# Building a nanobody interface on a tyrosine phosphatase, one step at a time

The target is a protein-tyrosine-phosphatase from Otomorpha, a large group of bony fishes; the chain used here may be only one domain of the full protein. Enzymes of this class remove phosphate groups from tyrosine residues on other proteins.

Target sequence: MQVQMAVSQITPTLYLSGIDAALNRAAITSRHITLIVNATVEHISPDYTGVECIRVPVLDQPHASLSEHFDPVAERIHDNKTGNTLVHCTAGRSRSASLVMAYLMKFKGATLLQAHHWVLEARPFIRPNAGFWRQLLEYERRLHGKNSVRMVATSLGVLPEAIDVNKGSEYCLNV

The binder is a nanobody, a single antibody domain that reaches its target mainly through three loops, CDR1, CDR2 and CDR3.

Starting nanobody sequence: EVQLVESGGGLVQAGGSLRLSCVASGITSGLNMAAWYRQPPGNERDWVATISNLFIDYADSVKGRFTVSRDNAKNTLYLQMNSLEPEDTATYYCWDMRRDIWGQGTLVTVSS

Predicted structure:
Amino acid sequence: MQVQMAVSQITPTLYLSGIDAALNRAAITSRHITLIVNATVEHISPDYTGVECIRVPVLDQPHASLSEHFDPVAERIHDNKTGNTLVHCTAGRSRSASLVMAYLMKFKGATLLQAHHWVLEARPFIRPNAGFWRQLLEYERRLHGKNSVRMVATSLGVLPEAIDVNKGSEYCLNV
Amino acid sequence: EVQLVESGGGLVQAGGSLRLSCVASGITSGLNMAAWYRQPPGNERDWVATISNLFIDYADSVKGRFTVSRDNAKNTLYLQMNSLEPEDTATYYCWDMRRDIWGQGTLVTVSS
Repeated sequence: MQVQMAVSQITPTLYLSGIDAALNRAAITSRHITLIVNATVEHISPDYTGVECIRVPVLDQPHASLSEHFDPVAERIHDNKTGNTLVHCTAGRSRSASLVMAYLMKFKGATLLQAHHWVLEARPFIRPNAGFWRQLLEYERRLHGKNSVRMVATSLGVLPEAIDVNKGSEYCLNV
Repeated sequence: EVQLVESGGGLVQAGGSLRLSCVASGITSGLNMAAWYRQPPGNERDWVATISNLFIDYADSVKGRFTVSRDNAKNTLYLQMNSLEPEDTATYYCWDMRRDIWGQGTLVTVSS
């Protein structure tokens, strides 16, 4: 499944997208969005009436520090009671997906594995970069005291892998 | 109004089995992403299993002993629990993750 303008619904009140949907007033209005989290350096959010925009100015690069934004963004998503929230970056695959996964871990009690599968169910083409995966692993350990995912060197690079040994085998998560 | 009602809990000896059910009422499209959690006495809620269209996942402590399944025609989520241990004693909750709705819980007590 591949949709260029896709807006993915993660929870009843939370949406994830790339930039094209964030620039589409009809998409914002029809979903009752009152908070936009813009996880880009490269784009400026339009000024939509009744919509607050917060900016997380991070490049989609492994060394960029996204993790300092995990708590404040998750708290703003959680605290938005006036409408729905859109979290976006340019492609809706890495920066914004990572922020949504952090929110699910903090406020829905999900493990990182669950959060990843939760978002994949709604948006199958997400691909957080390896640095953001490491930051998410550190966040999971801080929140829950243990990890559900580890990073493994492979012929295709350093990739995340589920730790669930009860499945009888290990496999890489989608990247 | 959407409601989830768990049933099938009870007292069972170690090594035994139980099947929990969670019936969703007030929905028309099934339980497309749902989970079981449990809360042992005096402890925090722990994840047990998740079922969605793409994934079925289990906590390490229950893998191989528990099986989650669903029947969307009946809007029902199941948890088959085999080889029960005293450590499985908890109140078991179902969660409709897409709608963010929890059931009331059903108590499972495993005696040694």

Both the structures and the binding outcomes below are computed: the outcomes rest on interface scores from predicted structures, not on laboratory measurements. Residues are numbered sequentially along each chain, so the nanobody numbers do not follow an antibody numbering scheme.

The starting nanobody was modelled on a helical face of the target running from Lys108 to Glu121, with Gln9 on a strand to one side and Asp164, Asn166 and Lys167 on the other. This surface is mixed. Trp118 and Leu120 offer greasy area, Gln114 and His117 offer hydrogen bonds, and Lys108 and Glu121 carry opposite charges.

Three regions of the binder covered it. In CDR1, Met33 lay against target Trp118 and Glu121. In CDR2, Thr50 hydrogen-bonded to target Gln114, Phe55 rested on target His117 and Leu120, and Ser52, Asn53 and Leu54 clustered around target Glu121. In CDR3, Trp95 and Met97 met target Trp118, Arg98 reached the backbone of target Gln9, and Asp100 formed a salt bridge with target Lys108.

Each step below changed two residues of the best design so far, so the effect of either mutation alone is rarely certain.

## Step 1: A59I and R98F

Our model suggests that A59I with R98F enhances recognition of the target, and the pair became the best design so far. At the end of CDR2, the binder's Ala59 had no steady contact, and Ile59 only grazed target Asp164. The larger change was in CDR3. Arg98 had hydrogen-bonded to the backbone of target Gln9, whereas Phe98 lay across target Gln9, Ile10, Thr11 and Pro12. A flat aromatic ring probably covers this partly greasy patch better than a charged chain does. The whole pose also shifted, so the gain cannot be pinned on one residue.

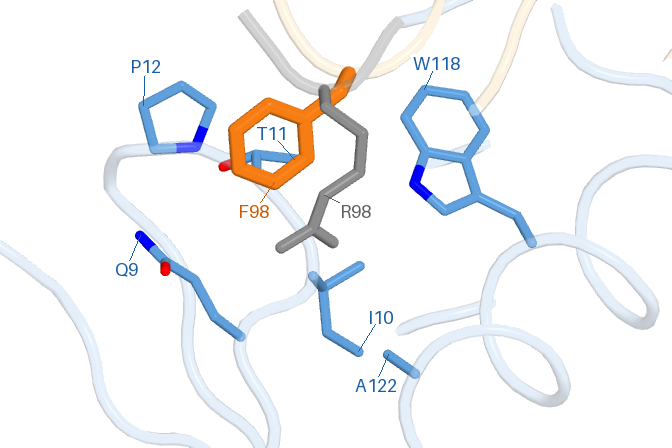
Close-up of R98F, with the old side chain in gray, the new one in orange and target residues Gln9, Ile10, Thr11, Pro12, Trp118 and Ala122 in blue. In every panel, a dashed line is a polar contact in that particular model; the description keeps to bonds found in a majority of the models.

## Step 2: N53R and I59A

Predicted affinity for the N53R and I59A variant went up by a large margin, and both mutations were carried forward. I59A simply restored the original alanine, which made only slight contact with the target. In CDR2, the binder's Asn53 had already hydrogen-bonded to target Glu121. Arg53 kept the backbone hydrogen bond and added a salt bridge, a likely benefit of placing a positive charge beside a negative one. Nearby, the binder's Asp60 also gained a salt bridge with target Lys167, so Arg53 may not account for the whole improvement.

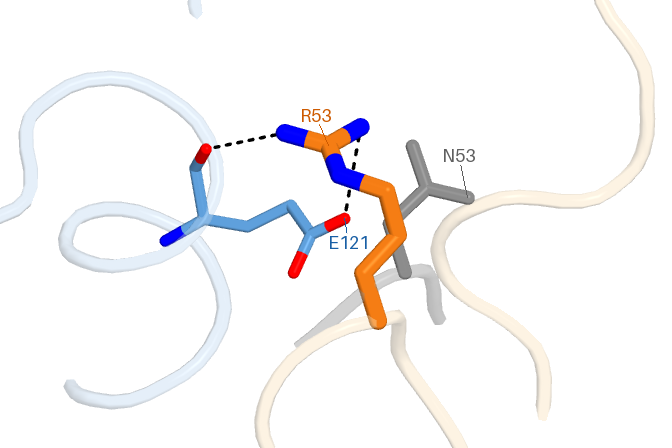
Close-up of N53R beside target Glu121.

## Step 3: L54V and F98Y

Per the run, L54V with F98Y appears to compromise binding severely, so the best design so far stayed in place. Before the change, the binder's Leu54 made only light contact with target Leu120 and Glu121, while Phe98 covered the stretch from target Gln9 to Pro12. The model did not settle on a reliable placement for the variant, so there are no new contacts to compare. One possibility is that tyrosine's added hydroxyl suits the greasy part of that patch less well than plain phenylalanine.

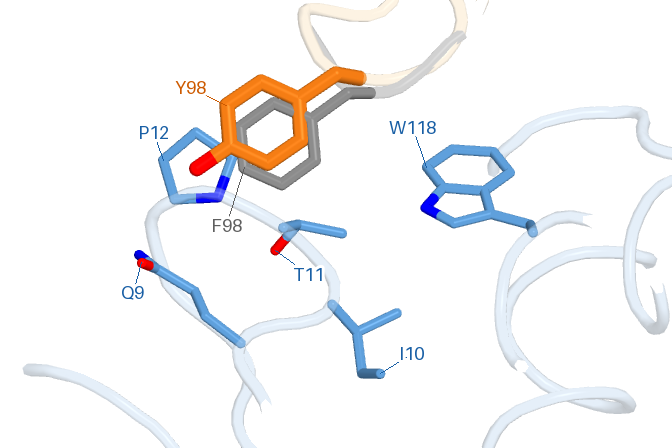
Close-up of F98Y near target Gln9, Ile10, Thr11, Pro12 and Trp118.

## Step 4: S52T and F98L

Here S52T and F98L are examined together. Predicted binding to the target is greatly diminished by them, and neither was kept. In CDR2, the binder's Ser52 had hydrogen-bonded to target Glu121; threonine keeps the hydroxyl but adds a methyl group. In CDR3, leucine is greasy like Phe98 but lacks its flat ring, which may leave the target's Gln9 to Pro12 stretch less well covered. With no dependable pose for the variant, the contacts cannot say which mutation mattered more.

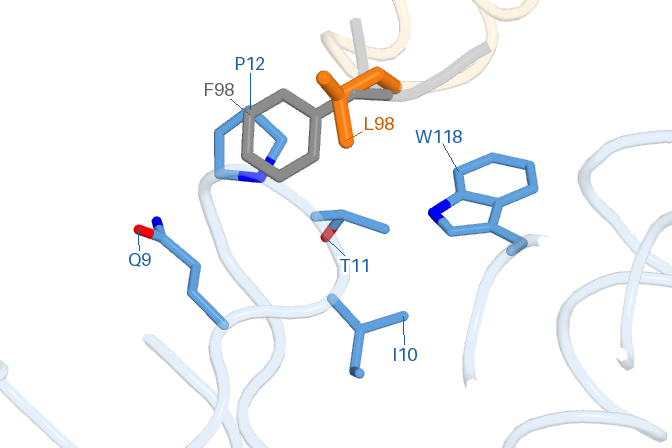
Close-up of F98L near target Gln9, Ile10, Thr11, Pro12 and Trp118.

## Step 5: L54P and D57F

In terms of predicted binding, L54P with D57F is a large step backward from the best design so far, which was retained. Both mutations fall in CDR2. The binder's Leu54 touched target Leu120 and Glu121 only lightly, but Asp57 hydrogen-bonded to target His117. Phenylalanine cannot replace that hydrogen bond with its side chain, and proline stiffens the loop, so either change could have contributed. The modelled interface was too uncertain to separate them.

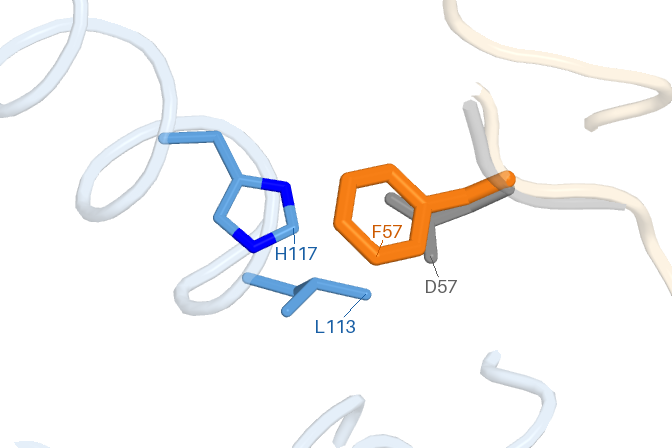
The D57F variant laid onto the earlier design's pose, with target Leu113 and His117.

## Step 6: R53K and F55I

Binding-wise, the R53K and F55I variant is predicted to be severely impaired, and the best design so far did not change. This time the contacts could be compared. The binder's Lys53 still lay against target Glu121 and kept its backbone hydrogen bond, but Arg53's salt bridge and side-chain hydrogen bond were gone. Ile55 stayed on target His117 but no longer covered target Leu120, as Phe55 had. Keeping the positive charge was evidently not enough to preserve the salt bridge. Contacts from the binder's Trp47, Asp57 and Asp60 disappeared too, so the damage reached beyond the two mutated positions.

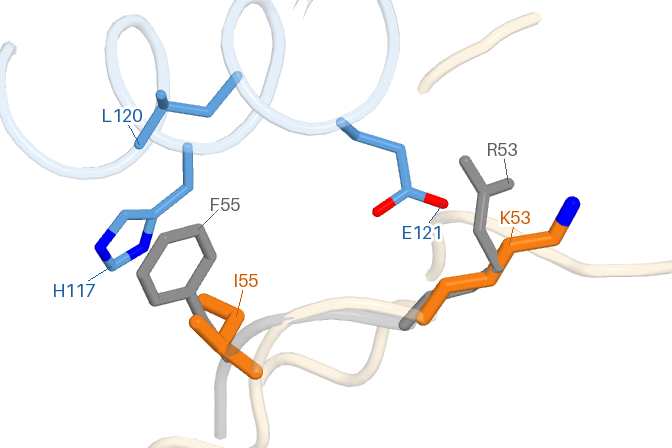
Close-up of R53K and F55I near target His117, Leu120 and Glu121.

## Step 7: N32H and W95D

Our model suggests that N32H with W95D strongly hinders recognition of the target, and neither mutation was adopted. The binder's Asn32, in CDR1, only skimmed target Glu121. Trp95, in CDR3, did far more, spreading over target Lys108, Ala110 and Trp118. Aspartate could in principle attract Lys108, but it is too small and too polar to replace the broad greasy surface of tryptophan, which is the likelier source of trouble. No trustworthy pose emerged to test that idea.

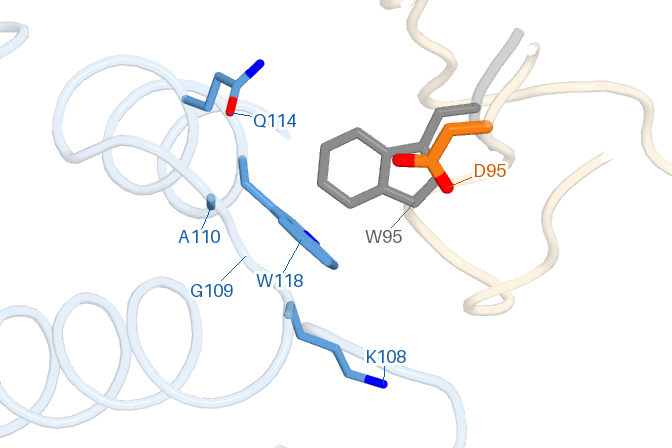
Close-up of W95D near target Lys108, Gly109, Ala110, Gln114 and Trp118.

## Step 8: L54R and M97F

Predicted affinity for the L54R and M97F variant went up, and this pair became the best design so far. In CDR2, the binder's Leu54 had made only light contact with target Leu120 and Glu121. Arg54 hydrogen-bonded through its side chain to the backbone of Leu120 and rested on target Pro124. In CDR3, Phe97 covered target Gln114 and Trp118, just as Met97 had. The clearest new contacts therefore came from Arg54, whose longer, polar side chain probably reaches more of the target, though the pair was tested only together.

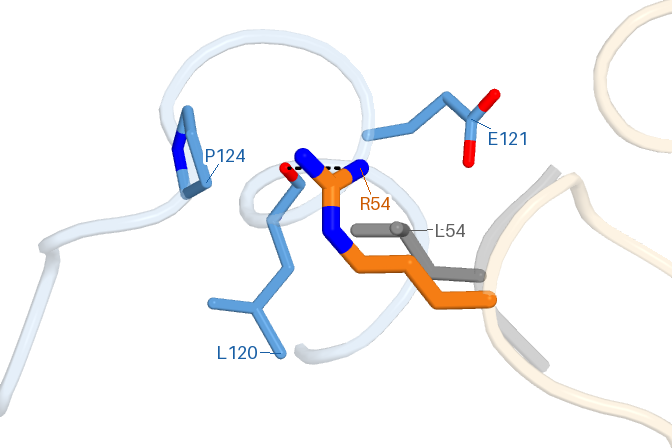
Close-up of L54R near target Leu120, Glu121 and Pro124.

## Step 9: R54Q and F97K

Per the run, R54Q with F97K appears to compromise binding badly, so Arg54 and Phe97 remained. Glutamine can still hydrogen-bond, but it is shorter than arginine and uncharged. Lysine replaced an aromatic ring that had rested on target Gln114 and Trp118, and burying its charge against a greasy tryptophan is probably costly. The prediction gave no firm placement for the variant, so this remains an inference from the contacts that were there before.

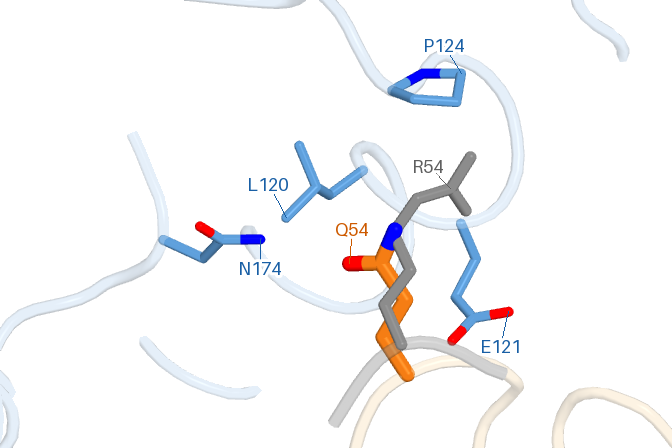
Close-up of R54Q near target Leu120, Glu121, Pro124 and Asn174.

## Step 10: M33L and F97M

Here M33L and F97M are examined. Predicted binding to the target is essentially unaffected by them, and the best design so far was kept. In CDR1, the binder's Met33 had reached target Gln114, His117 and Trp118, while Leu33 touched only Trp118. In CDR3, Met97 covered the same two target residues as Phe97. The hydrogen bond from the binder's Arg54 to the backbone of target Leu120 was also lost. Since all of these side chains are greasy and of moderate to large size, the swaps may be mild enough to tolerate, although the lost contacts alone would not have predicted a tie.

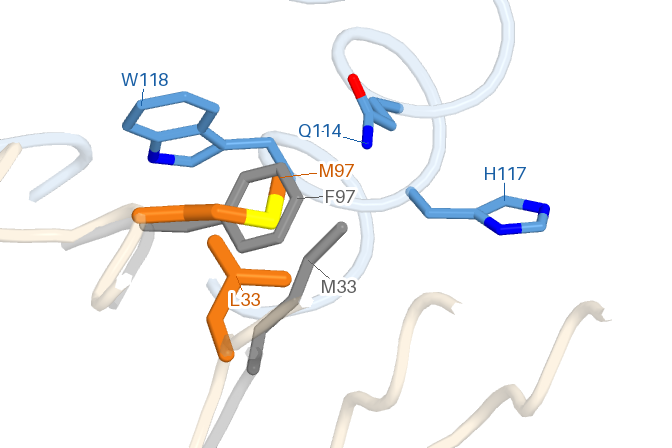
Close-up of M33L and F97M near target Gln114, His117 and Trp118.

## Step 11: F55L and F98T

In terms of predicted binding, F55L with F98T is a large step backward from the best design so far, and it was set aside. The binder's Phe55 had rested on target His117 and Leu120, and Phe98 on target Gln9 through Pro12. The variant removed both aromatic rings at once, and threonine is much smaller than phenylalanine, so a loss of greasy coverage is the natural suspect. The model could not place the variant reliably, which leaves the two mutations' shares unknown.

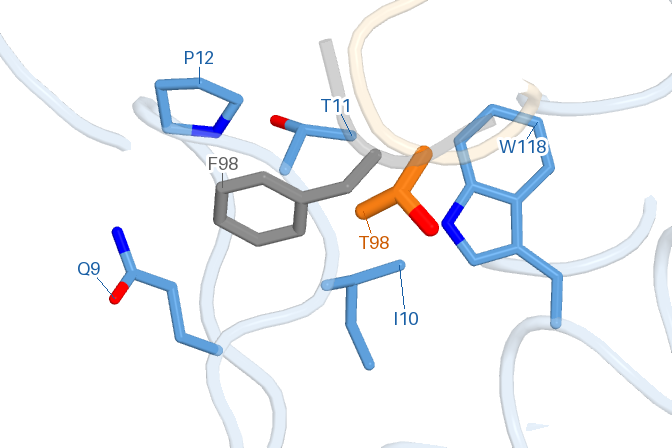
The F98T variant laid onto the earlier design's pose, with target Gln9, Ile10, Thr11, Pro12 and Trp118.

## Step 12: T50S and F97Y

Binding-wise, the T50S and F97Y variant is predicted to be severely impaired, and the best design so far stood. On paper both swaps are gentle. Serine keeps the hydroxyl of the binder's Thr50, which had hydrogen-bonded to target Gln114, and tyrosine keeps the ring of Phe97, which had lain on target Gln114 and Trp118. The earlier contacts do not explain so large a drop, and the variant's own pose was too uncertain to help.

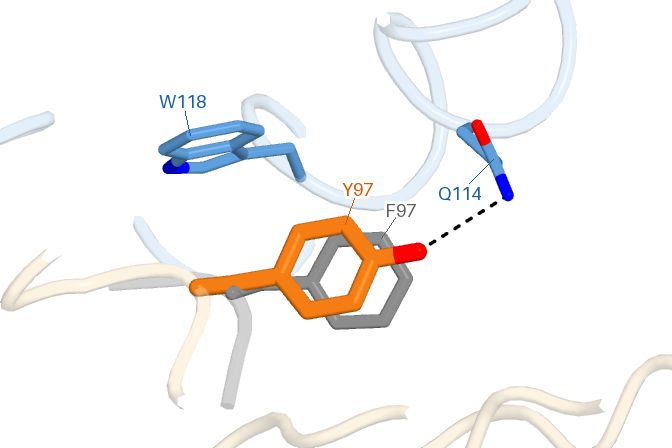
Close-up of F97Y near target Gln114 and Trp118.

## Step 13: N32F and D57G

Our model suggests that N32F with D57G strongly hinders recognition of the target, and neither mutation was carried forward. In CDR1, Phe32 gained contact with target Glu121, where the binder's Asn32 had only brushed it. In CDR2, Asp57 had lightly touched target Leu113 and His117, and Gly57 made no steady contact. The binder's Thr50 and Arg54 also lost their hydrogen bonds, and Phe55 lost target Leu120. Glycine's flexibility may have loosened the loop, but Phe32 could equally have disturbed it.

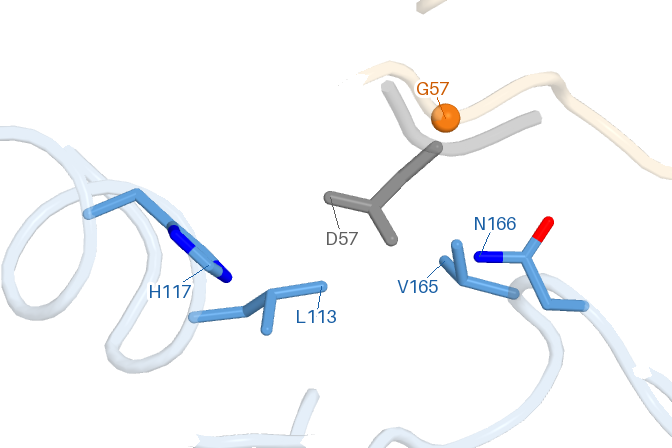
Close-up of D57G near target Leu113, His117, Val165 and Asn166.

## Step 14: F55T and W95Y

Predicted affinity for the F55T and W95Y variant went down sharply, so the best design so far was unchanged. In CDR2, the binder's Thr55 barely reached target His117 and lost target Leu120. In CDR3, Tyr95 kept only faint contact with target Lys108 and Trp118, where Trp95 had covered both along with target Ala110. Both new side chains are smaller, which probably explains some of the lost coverage. The pose shifted as well, and contacts from the binder's Trp47, Thr50 and Arg54 were lost.

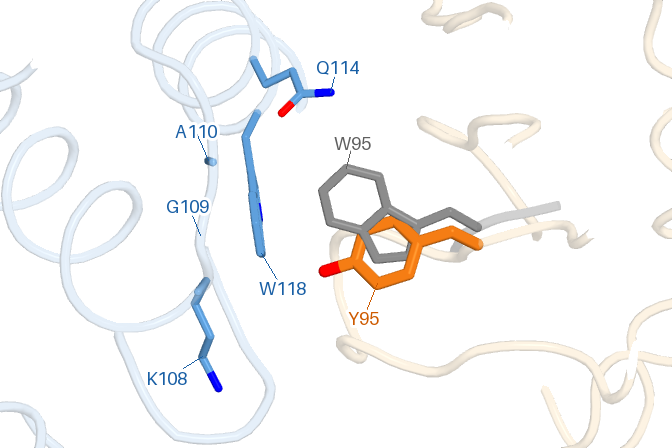
Close-up of W95Y near target Lys108, Gly109, Ala110, Gln114 and Trp118.

## Step 15: W95S and F98V

Per the run, W95S with F98V appears to compromise binding severely, and both CDR3 residues stayed as they were. The binder's Trp95 had covered target Lys108, Ala110 and Trp118, while Phe98 had covered target Gln9 to Pro12. Serine and valine are far smaller, so much of the loop's aromatic surface disappeared, a plausible reason for the drop. No convincing pose was produced, and the contributions cannot be divided.

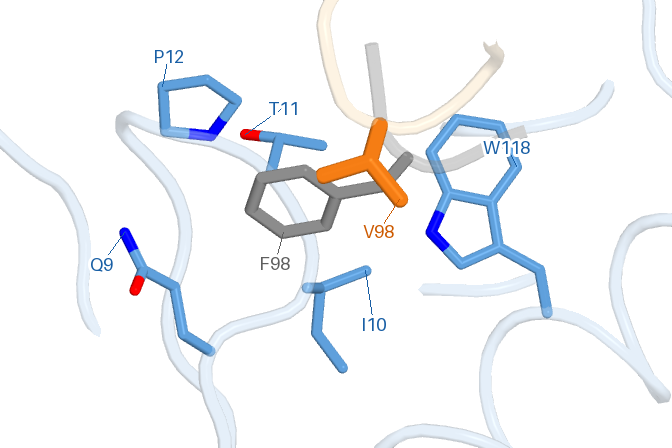
Close-up of F98V near target Gln9, Ile10, Thr11, Pro12 and Trp118.

## Step 16: T50Q and F55T

Here T50Q and F55T are examined. Predicted binding to the target is plainly diminished by them, though less drastically than in most of the earlier setbacks, and the best design so far remained. The binder's Gln50 kept the hydrogen bond to target Gln114. Thr55 stayed on target His117 and gained a hydrogen bond to it, but lost the contact with target Leu120 that Phe55 had made. The new hydrogen bond apparently did not make up for the lost greasy contact.

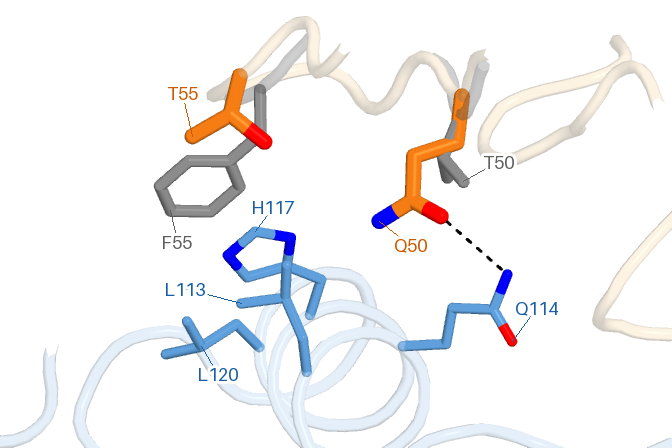
Close-up of T50Q and F55T near target Leu113, Gln114, His117 and Leu120.

## Step 17: F97V and D100Y

In terms of predicted binding, F97V with D100Y is a large step backward from the best design so far, and neither mutation was kept. In CDR3, the binder's Asp100 had formed a salt bridge with target Lys108, and Phe97 had rested on target Gln114 and Trp118. Tyrosine has no negative charge to pair with the lysine, which is a likely part of the loss. Valine is also smaller than phenylalanine, and without a dependable pose the two effects cannot be told apart.

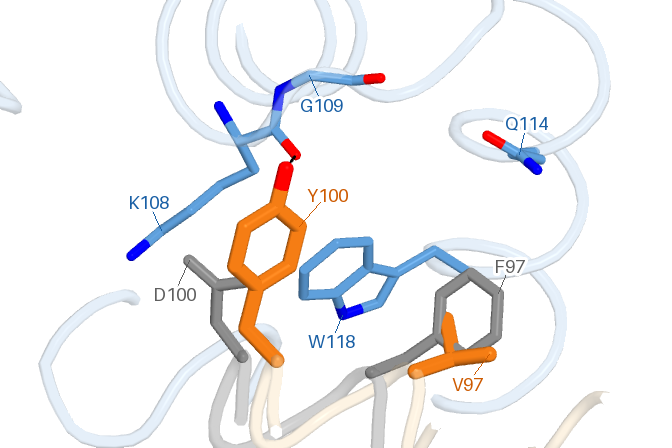
Close-up of F97V and D100Y near target Lys108, Gly109, Gln114 and Trp118.

## Step 18: S52Y and F97I

Binding-wise, the S52Y and F97I variant is predicted to be severely impaired, so the design from step 8 was retained. The binder adopted a different pose. Tyr52 hydrogen-bonded to the backbones of target Lys108 and Ala110 and lay on target Ala110, Gln114 and Trp118, whereas Ser52 had rested on target Glu121. Ile97 met target Lys108 and Trp118. Tyrosine is much bulkier than serine and may not fit the original arrangement, and its new contacts did not rescue the prediction.

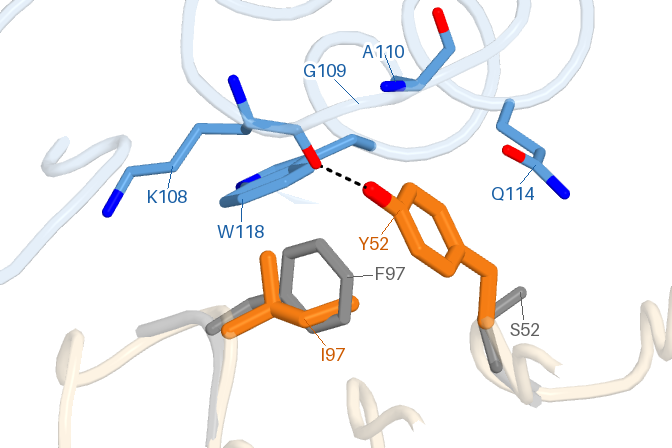
Close-up of S52Y and F97I, with the old binder laid onto the new pose, near target Lys108, Gly109, Ala110, Gln114 and Trp118.

## The final design

The overall best is the design from step 8, predicted to be far better than the starting nanobody. It differs from the start by N53R, L54R, M97F and R98F; position 59 ended as the original alanine.

Final nanobody sequence: EVQLVESGGGLVQAGGSLRLSCVASGITSGLNMAAWYRQPPGNERDWVATISRRFIDYADSVKGRFTVSRDNAKNTLYLQMNSLEPEDTATYYCWDFFRDIWGQGTLVTVSS

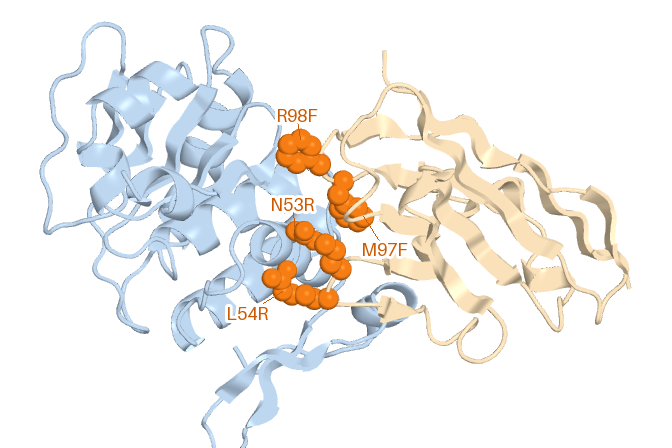
The whole final complex, with the target in pale blue, the binder in pale orange and the side chains that differ from the start as orange spheres.

## What this target wants from a binder

The predictions favor broad aromatic side chains in CDR3. Trp95 suits target Lys108, Ala110 and Trp118, and Phe98 suits the strand and loop from Gln9 to Pro12. Every replacement tried at either position after step 1 came with a large predicted loss, though always beside a second mutation. Position 97 wants a greasy side chain over target Gln114 and Trp118. Methionine and phenylalanine both served there, while variants with lysine, tyrosine, valine or isoleucine fared badly.

In CDR2, the predictions favor Phe55 over target His117 and Leu120; isoleucine, leucine and threonine all appeared in weaker designs. They also favor arginine at 53 beside target Glu121, and lysine looked like a poor substitute. Arg54 is a reasonable choice for reaching target Leu120 and Pro124, but its hydrogen bond was lost in step 10 without a predicted penalty, so that bond may not be essential.

Charge and polarity matter around the edges. Asp100 pairs with target Lys108, and Asp60 with target Lys167. Small residues at 50 and 52 are best left alone, as is Asp57, though their individual importance was never isolated. What to avoid, on this evidence, is trimming the aromatic side chains, placing a charge against target Trp118, or crowding position 52 with a bulky ring.